# Editing a minibinder against a Marivivens GFA family protein

The starting design is a 67-residue minibinder that rests its second and third helices on a GFA family protein from Marivivens. All structures and outcomes here come from computation, not experiment.

Target sequence: MSRKSELPLYTGGCQCGAVRFRTSQLLDNAHVCFCRMCQRASGGMAMGWVGVANPALTWTKGLPNTFSSSEGVGRGFCKECGTTLYFSRASRSYQFLALAAFDDPHDIEIRFTWGNESKLDQLAQCAEVPAHNSIEDTASFERARLTNKQFKIKH

Starting binder: MLTWDDLIELFEKEGAEMAAHIAKRAQEKGTISEANAEYLLDVLENEINPEAITPEQLEEFKELLFQ

In silico complex, binder last:
Amino acid sequence: MSRKSELPLYTGGCQCGAVRFRTSQLLDNAHVCFCRMCQRASGGMAMGWVGVANPALTWTKGLPNTFSSSEGVGRGFCKECGTTLYFSRASRSYQFLALAAFDDPHDIEIRFTWGNESKLDQLAQCAEVPAHNSIEDTASFERARLTNKQFKIKH
Amino acid sequence: MLTWDDLIELFEKEGAEMAAHIAKRAQEKGTISEANAEYLLDVLENEINPEAITPEQLEEFKELLFQ
């Protein structure tokens, strides 16, 4: 009698839920990139990535749109909400998925950082400035919570 | 016969630092997943200088990766 093996499944997608993915495998290369291209692509100070072999990746809802950011380089995003989803190079057997697009990103251990020559000094300053929680602006927080268009994951 | 040290040295010489990192972790763990081995092979075939290894060396590295 054979038994169905249980494999870890990683799921994720864009903010609005129009584009979703899953993968059963991650490469051992999760990292944070501080380069200027990743900063501009995300509008953030950094971008987290993890590699996934192309055969292991399934788009379970929708498909990303792609921006050709360099010769042979594609950057995927959701056209509805703008979430950056992937980075790929032509003729390679893998691509990078945005780490923060995973439903449980804390399950993915960071191995190293990349693009440190462009790292913004402001990231180090975060430990030295006052820290506030969103709930401290109660009226604004409650309206954002009640009206947002974020995809809801049931656990 | 080529070793994990040889593979790591090759990746470092060729500036394939992300691949070198994965190879070091595989050597430390004493095992490599099929997905990570396929990634390292993809780097050997598509990223490094094709003159950096011979076809015979490539086949030896494949045996190392997929044992």
């Amino acid at each position: 009698m054979s038994r169905k093996s249980e494999l870890p499944l990683y799921t994720g997608g864009c903010q609005c839920g129009a584009v979703r993915f899953r993968t059963s495998q991650l490469l051992d290369n999760a990292h944070v990139c501080f380069c200027r291209m990743c900063q501009r692509a995300s509008g953030g100070m950094a971008m987290g990535w993890v590699g996934v072999a192309n055969p292991a990746l399934t788009w379970t809802k929708g498909l990303p749109n792609t921006f050709s950011s360099s010769e042979g380089v594609g950057r995927g995003f959701c056209k509805e909400c703008g979430t950056t989803l992937y980075f790929s190079r032509a003729s390679r057997s893998y691509q990078f998925l945005a780490l923060a697009a995973f439903d449980d990103p804390h399950d993915i251990e960071i191995r190293f950082t990349w693009g440190n020559e462009s790292k913004l000094d402001q990231l180090a300053q975060c430990a030295e400035v006052p820290a506030h929680n969103s709930i401290e602006d109660t009226a604004s927080f409650e309206r954002a919570r009640l009206t947002n268009k974020q995809f809801k994951i049931k656990h | 016969m080529l070793t994990w040290d040889d593979l790591i040295e090759l990746f470092e010489k060729e500036g394939a630092e992300m691949a070198a990192h994965i190879a070091k972790r595989a050597q430390e763990k004493g095992t490599i997943s099929e997905a990570n081995a396929e990634y390292l092979l993809d780097v050997l075939e598509n990223e490094i200088n094709p003159e950096a290894i011979t076809p015979e060396q490539l086949e030896e590295f494949k045996e190392l990766l997929f044992q």

On helix 2, the binder's Met18 lies against the target's strand residues His31, Phe96, Phe112 and Trp114, while its Arg25 and Lys29 form salt bridges with Asp28 in a target loop. Helix 3 sets Tyr39 against the target's Leu27 and Tyr94. Further along, Asp42 and Glu47 pair with target Arg92, and Glu47 also reaches target Arg89.

## 1. I22R/Y39W

I22R/Y39W is predicted to weaken binding greatly. Originally, binder Ile22 touches target Asp28 and Asn29, and Tyr39 meets target Leu27 and Tyr94. Both replacements are bulkier and may crowd the interface, but the variant cannot be placed reliably enough to tell.

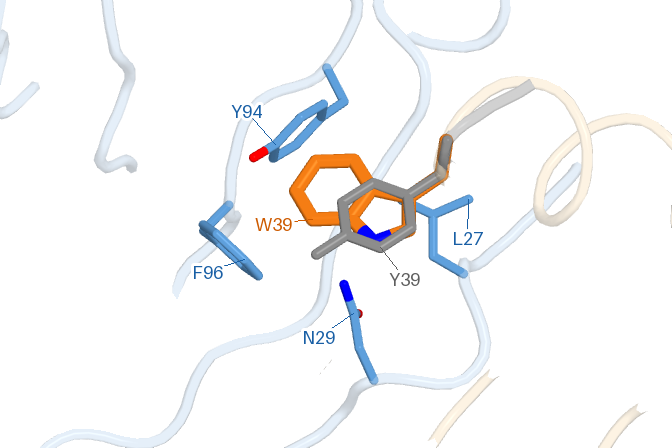
Y39W laid onto the earlier pose near target Leu27, Asn29 and Tyr94, with the old side chain gray, the new one orange and target residues blue. The close-ups each come from a single predicted structure, whose polar contacts are dashed; only those that persist from model to model count as bonds in the text.

## 2. E17D/M18I

E17D/M18I is expected to hurt badly. Binder Glu17 and Met18 both start against target Trp114, and no dependable pose emerges after the edits. Aspartate is shorter, and branched isoleucine may not follow the aromatic surface as flexible methionine does.

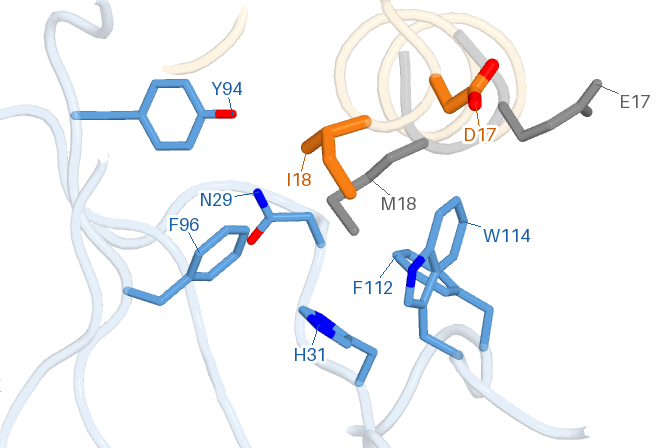
E17D/M18I beside target His31, Phe96, Phe112 and Trp114.

## 3. H21D/V43I

With H21D/V43I, binding is predicted to strengthen, and both edits are carried forward. Binder Asp21 gives up histidine's contacts with target Arg111 and Phe112, while Ile43, like valine, only grazes target Arg92. The benefit may be indirect: binder Arg25 gains a hydrogen bond to the target's Asp28 backbone and Tyr39 gains one to target Asn29, although binder Glu17 and Met18 lose some packing.

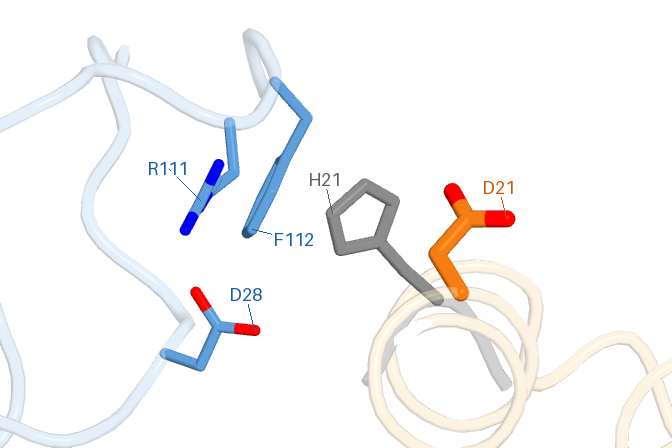
H21D near target Asp28, Arg111 and Phe112.

## 4. R25A/Y39F

Predicted binding weakens sharply with R25A/Y39F. Alanine cannot make binder Arg25's salt bridge or hydrogen bond to target Asp28, and phenylalanine lacks the hydroxyl that Tyr39 offers target Asn29. The variant's placement is uncertain, and either loss could be responsible.

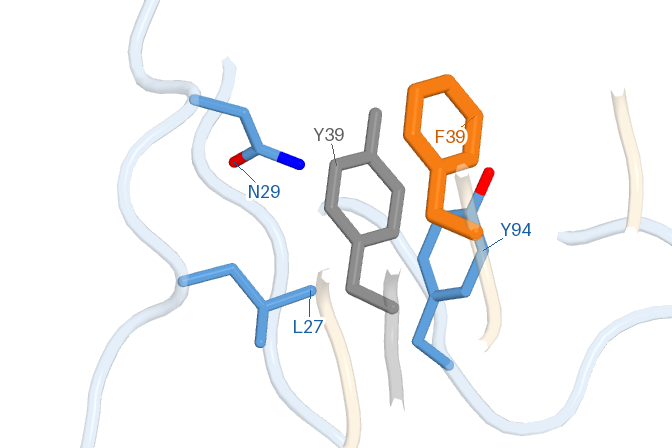
Y39F among target Leu27, Asn29 and Tyr94.

## 5. E38Q/D42Y

E38Q/D42Y is expected to hurt considerably. Binder Glu38 hardly reaches the target, but Asp42 pairs with target Arg92 and hydrogen-bonds to both the side chain and backbone of target Ser93. Replacing that compact carboxylate with a neutral ring seems the likelier cause, though there is no trustworthy pose to check.

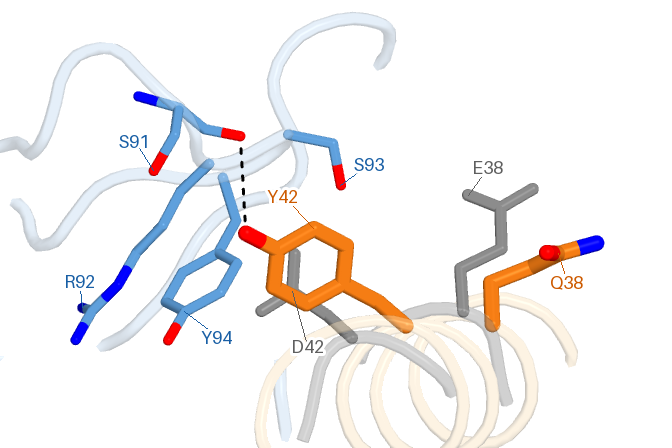
E38Q/D42Y alongside target Arg92, Ser93 and Tyr94.

## 6. A35F/E47D

A35F/E47D leaves predicted binding about unchanged and is not kept. Binder Phe35 retains alanine's contact with target Gln25 and adds target Ala53 and Ala56. Asp47 preserves the salt bridges to target Arg89 and Arg92 but stops packing against the latter, and binder Tyr39 lets go of target Asn29. The gains and losses may cancel.

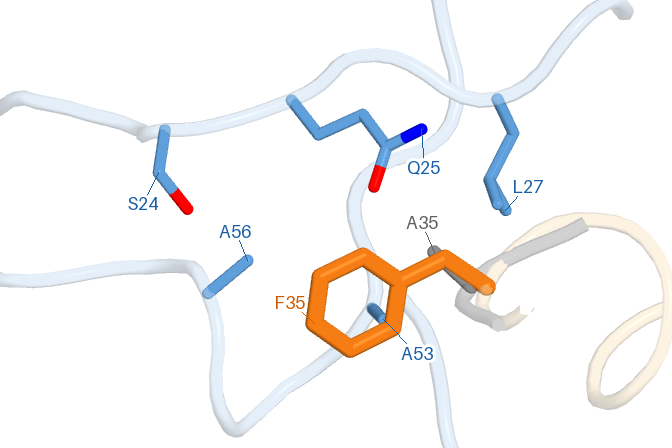
A35F near target Gln25, Ala53 and Ala56.

## 7. Y39L/E47S

Much weaker binding is predicted for Y39L/E47S. The binder loses both the ring that lay against target Leu27, Asn29 and Tyr94 and the charge that paired with target Arg89 and Arg92. It finds no convincing pose, and the two effects cannot be separated.

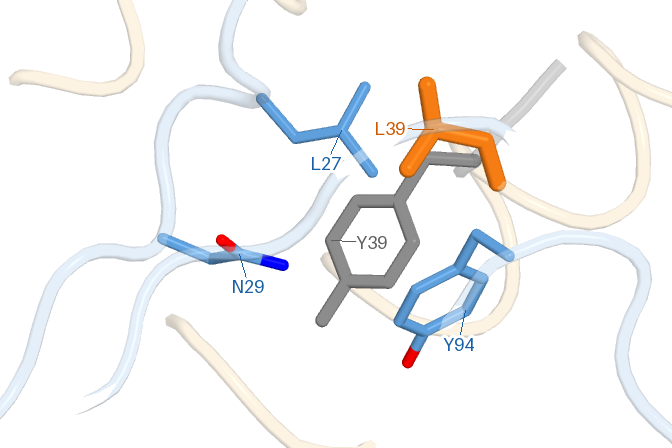
Y39L with target Leu27, Asn29 and Tyr94.

## 8. R25L/A35H

R25L/A35H is expected to hurt severely. Leucine cannot replace binder Arg25's polar bonds to target Asp28, and histidine adds bulk where Ala35 met target Gln25. The new contacts are unresolved, but position 35 accommodated phenylalanine in variant 6, so suspicion falls on the lost arginine.

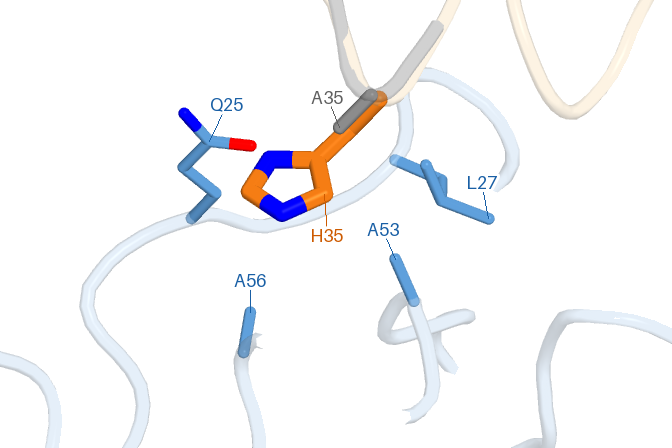
A35H laid onto the earlier pose near target Gln25, Leu27, Ala53 and Ala56.

## 9. I22V/N46H

I22V/N46H is predicted to strengthen binding greatly and becomes the best design so far. The binder's smaller Val22 touches target Asn29 as well as Asp28. His46 keeps asparagine's contact with target Arg92 and adds a hydrogen bond to the target's Ser91 backbone.

Helix 2 also gains packing against target His31, Phe112 and Trp114. Trimming position 22 may let it settle more comfortably, but neither edit is tested alone.

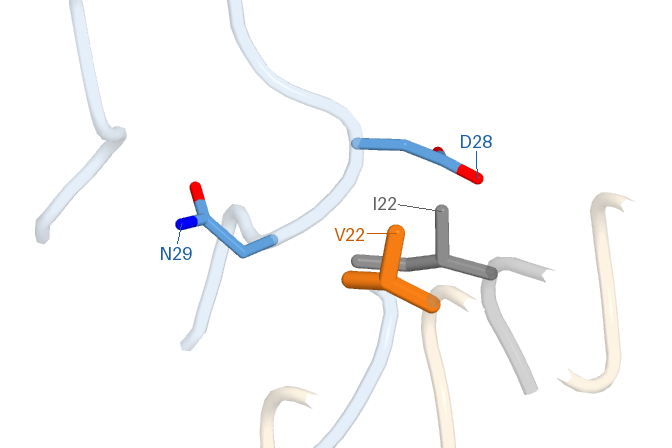
I22V beside target Asp28 and Asn29.

## 10. R25I/D42E

R25I/D42E is predicted to weaken binding. Binder Ile25 still touches target Asp28 but cannot pair with it. The longer Glu42 keeps the hydrogen bonds to target Ser93 yet loses the salt bridge to target Arg92, and binder His46 and Glu47 shed contacts too. Length may therefore matter at position 42, alongside charge.

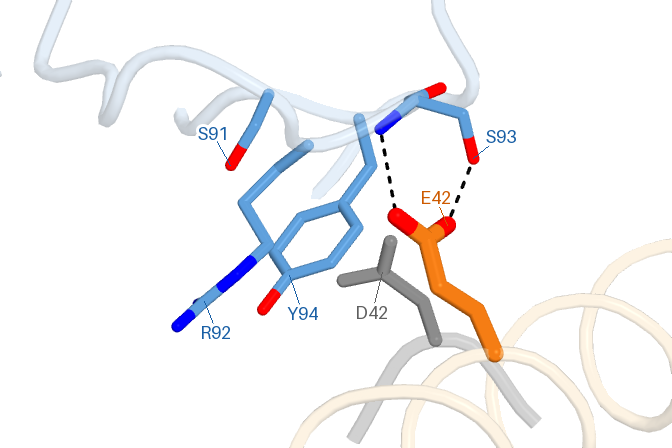
D42E next to target Arg92, Ser93 and Tyr94.

## 11. K29N/N36V

The pair K29N/N36V is expected to hurt. Binder Asn29 makes no lasting contact where lysine paired with target Asp28. Val36 still touches target Leu27 but loses asparagine's hydrogen bond to the Asp28 backbone. Both edits loosen the hold on one loop, which plausibly explains the result.

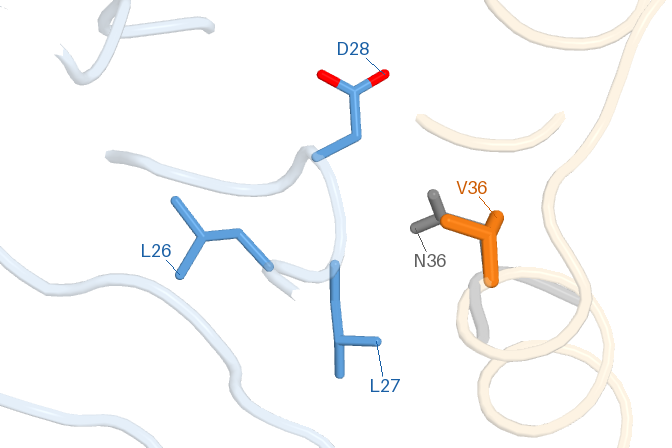
N36V by target Leu26, Leu27 and Asp28.

## 12. E38D/E47L

Modelled binding weakens steeply with E38D/E47L. Shortening binder Glu38 removes only a glancing contact with target Ser93, whereas Leu47 forfeits the salt bridges to target Arg89 and Arg92 and makes no stable contact in return. Binder His46 also loses its bond to target Ser91. The missing charge is probably the main cost.

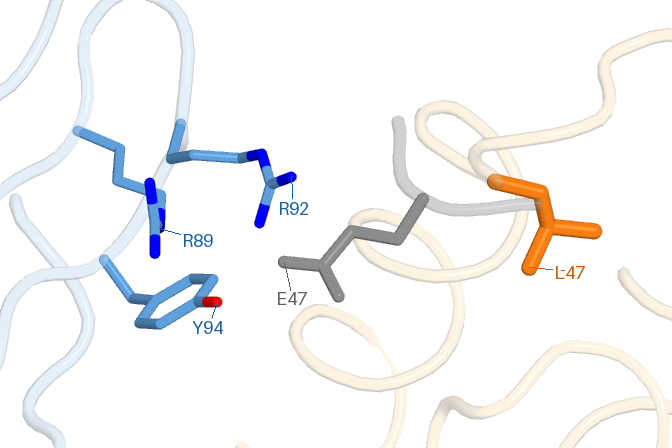
E47L near target Arg89, Arg92 and Tyr94.

## 13. Y39W/H46W

Y39W/H46W is expected to hurt a great deal. Large indoles replace binder Tyr39, against target Leu27 and Tyr94, and His46, against target Ser91 and Arg92, leaving no reliable pose. Both variants carrying Trp39 fare poorly, which suggests limited room, although each includes another edit.

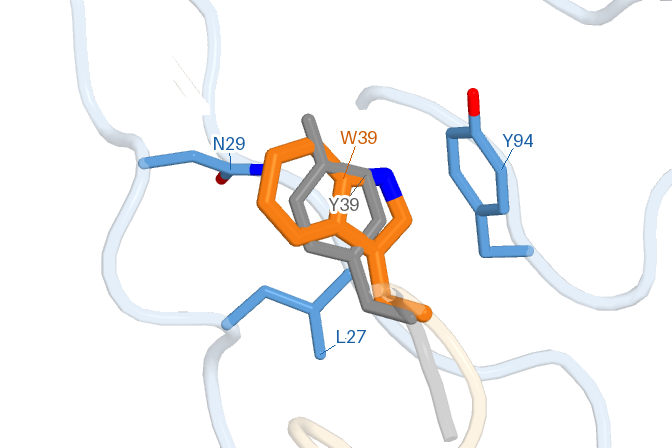
Y39W amid target Leu27, Asn29 and Tyr94.

## 14. E17L/D21H

E17L/D21H is expected to help, and both edits join the best design so far. Binder Leu17 meets target Trp114 as glutamate did, and the restored His21 meets target Phe112 as aspartate did. Uncharged side chains probably suit these rings better than carboxylates, even though binder Arg25 loses its hydrogen bond to the target's Asp28 backbone. The reversal also cautions against crediting Asp21 for variant 3.

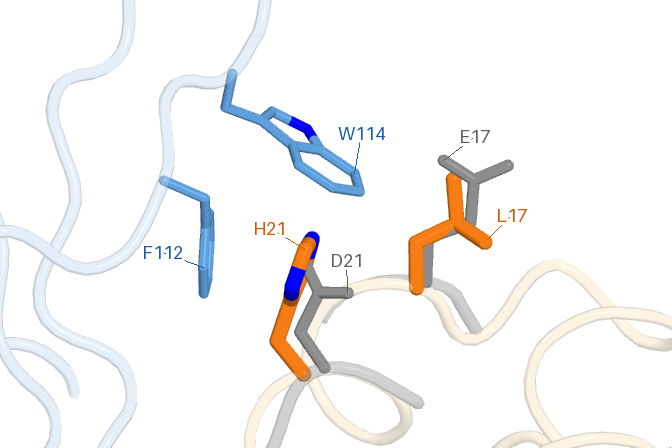
E17L/D21H against target Phe112 and Trp114.

## 15. R25D/Y39Q

For R25D/Y39Q, the prediction is far weaker binding. Binder Asp25 would put a negative charge where arginine paired with target Asp28, and Gln39 offers no ring to target Leu27 and Tyr94. Repulsion and lost packing are reasonable guesses, since the complex cannot be modelled with confidence.

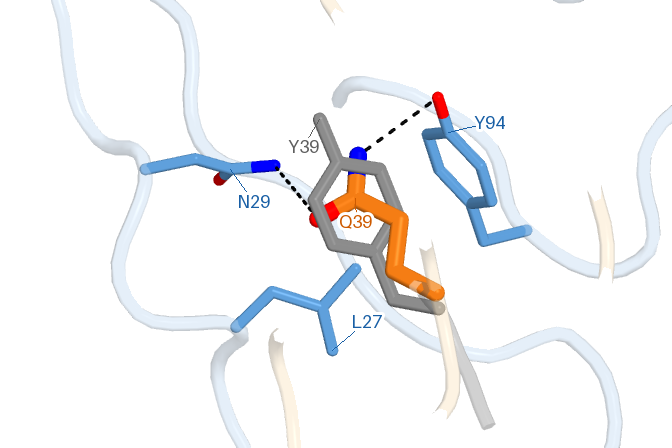
Y39Q near target Leu27, Asn29 and Tyr94.

## 16. V22L/Y39V

V22L/Y39V is predicted to weaken binding substantially. Binder Leu22 still touches target Asp28 and Asn29, and Val39 still touches target Leu27 and Tyr94. However, binder Asp42 loses its salt bridge to target Arg92, its bond to the target's Ser93 backbone and its packing against target Tyr94. The altered shapes may shift how helix 3 sits.

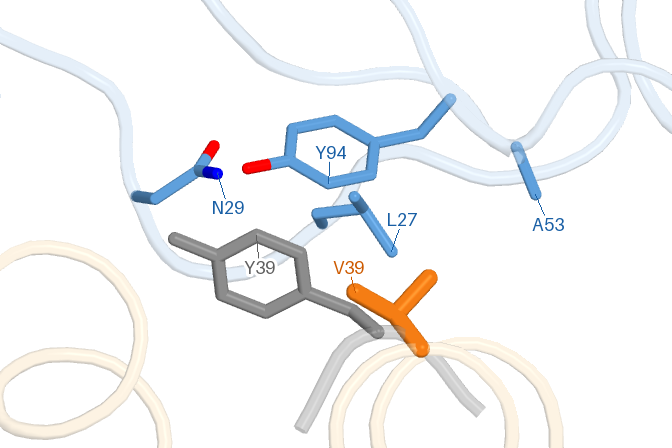
Y39V with target Leu27, Asn29, Ala53 and Tyr94.

## 17. H46S/E47Q

Weaker binding is expected from H46S/E47Q. Binder Ser46 and Gln47 both hydrogen-bond to target Arg92, but their predecessors' packing there is gone, as are Glu47's salt bridges. Binder Asp42 also stops pairing with that arginine. Neutral hydrogen bonds appear to be a poor substitute for charge here.

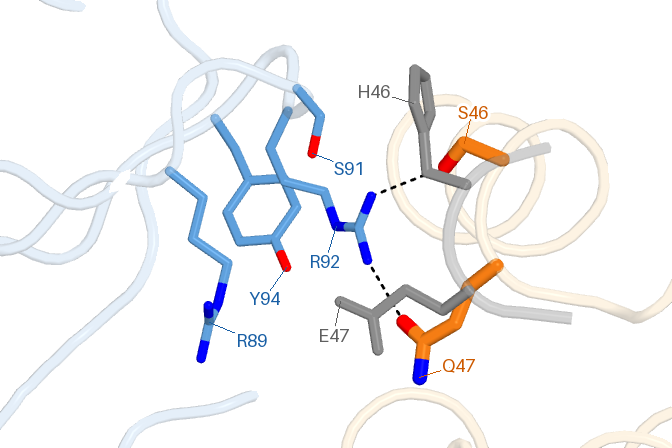
H46S/E47Q beside target Arg89, Ser91 and Arg92.

## What this target wants from a binder

The best design overall is variant 14, which carries E17L/I22V/V43I/N46H relative to the start. It is predicted to bind far more strongly, with a confidently modelled interface.

Final binder: MLTWDDLIELFEKEGALMAAHVAKRAQEKGTISEANAEYLLDILEHEINPEAITPEQLEEFKELLFQ

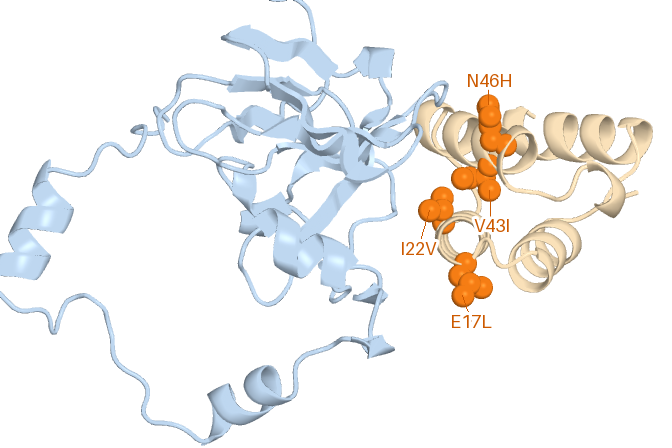
The final complex, with the target pale blue, the binder pale orange and side chains that differ from the start as orange spheres.

Because the edits came in pairs, preferences at single positions remain inferences. On binder helix 2, the predictions favor Leu17, flexible Met18 and His21 over the target's aromatic patch of His31, Phe112 and Trp114, with a compact valine at position 22. Around target Asp28, they favor positive charges at binder positions 25 and 29, plus Asn36 to hydrogen-bond to the target backbone.

Further along helix 3, they favor Tyr39 against target Leu27 and Tyr94, a short Asp42 at target Arg92 and Ser93, His46 alongside, and an acid at position 47 for target Arg89 and Arg92. Binder position 35 appears more tolerant.

The edits to avoid are those that remove these charge pairs, add bulk at binder position 22 or replace binder Tyr39. Every variant that does so is predicted to bind more weakly.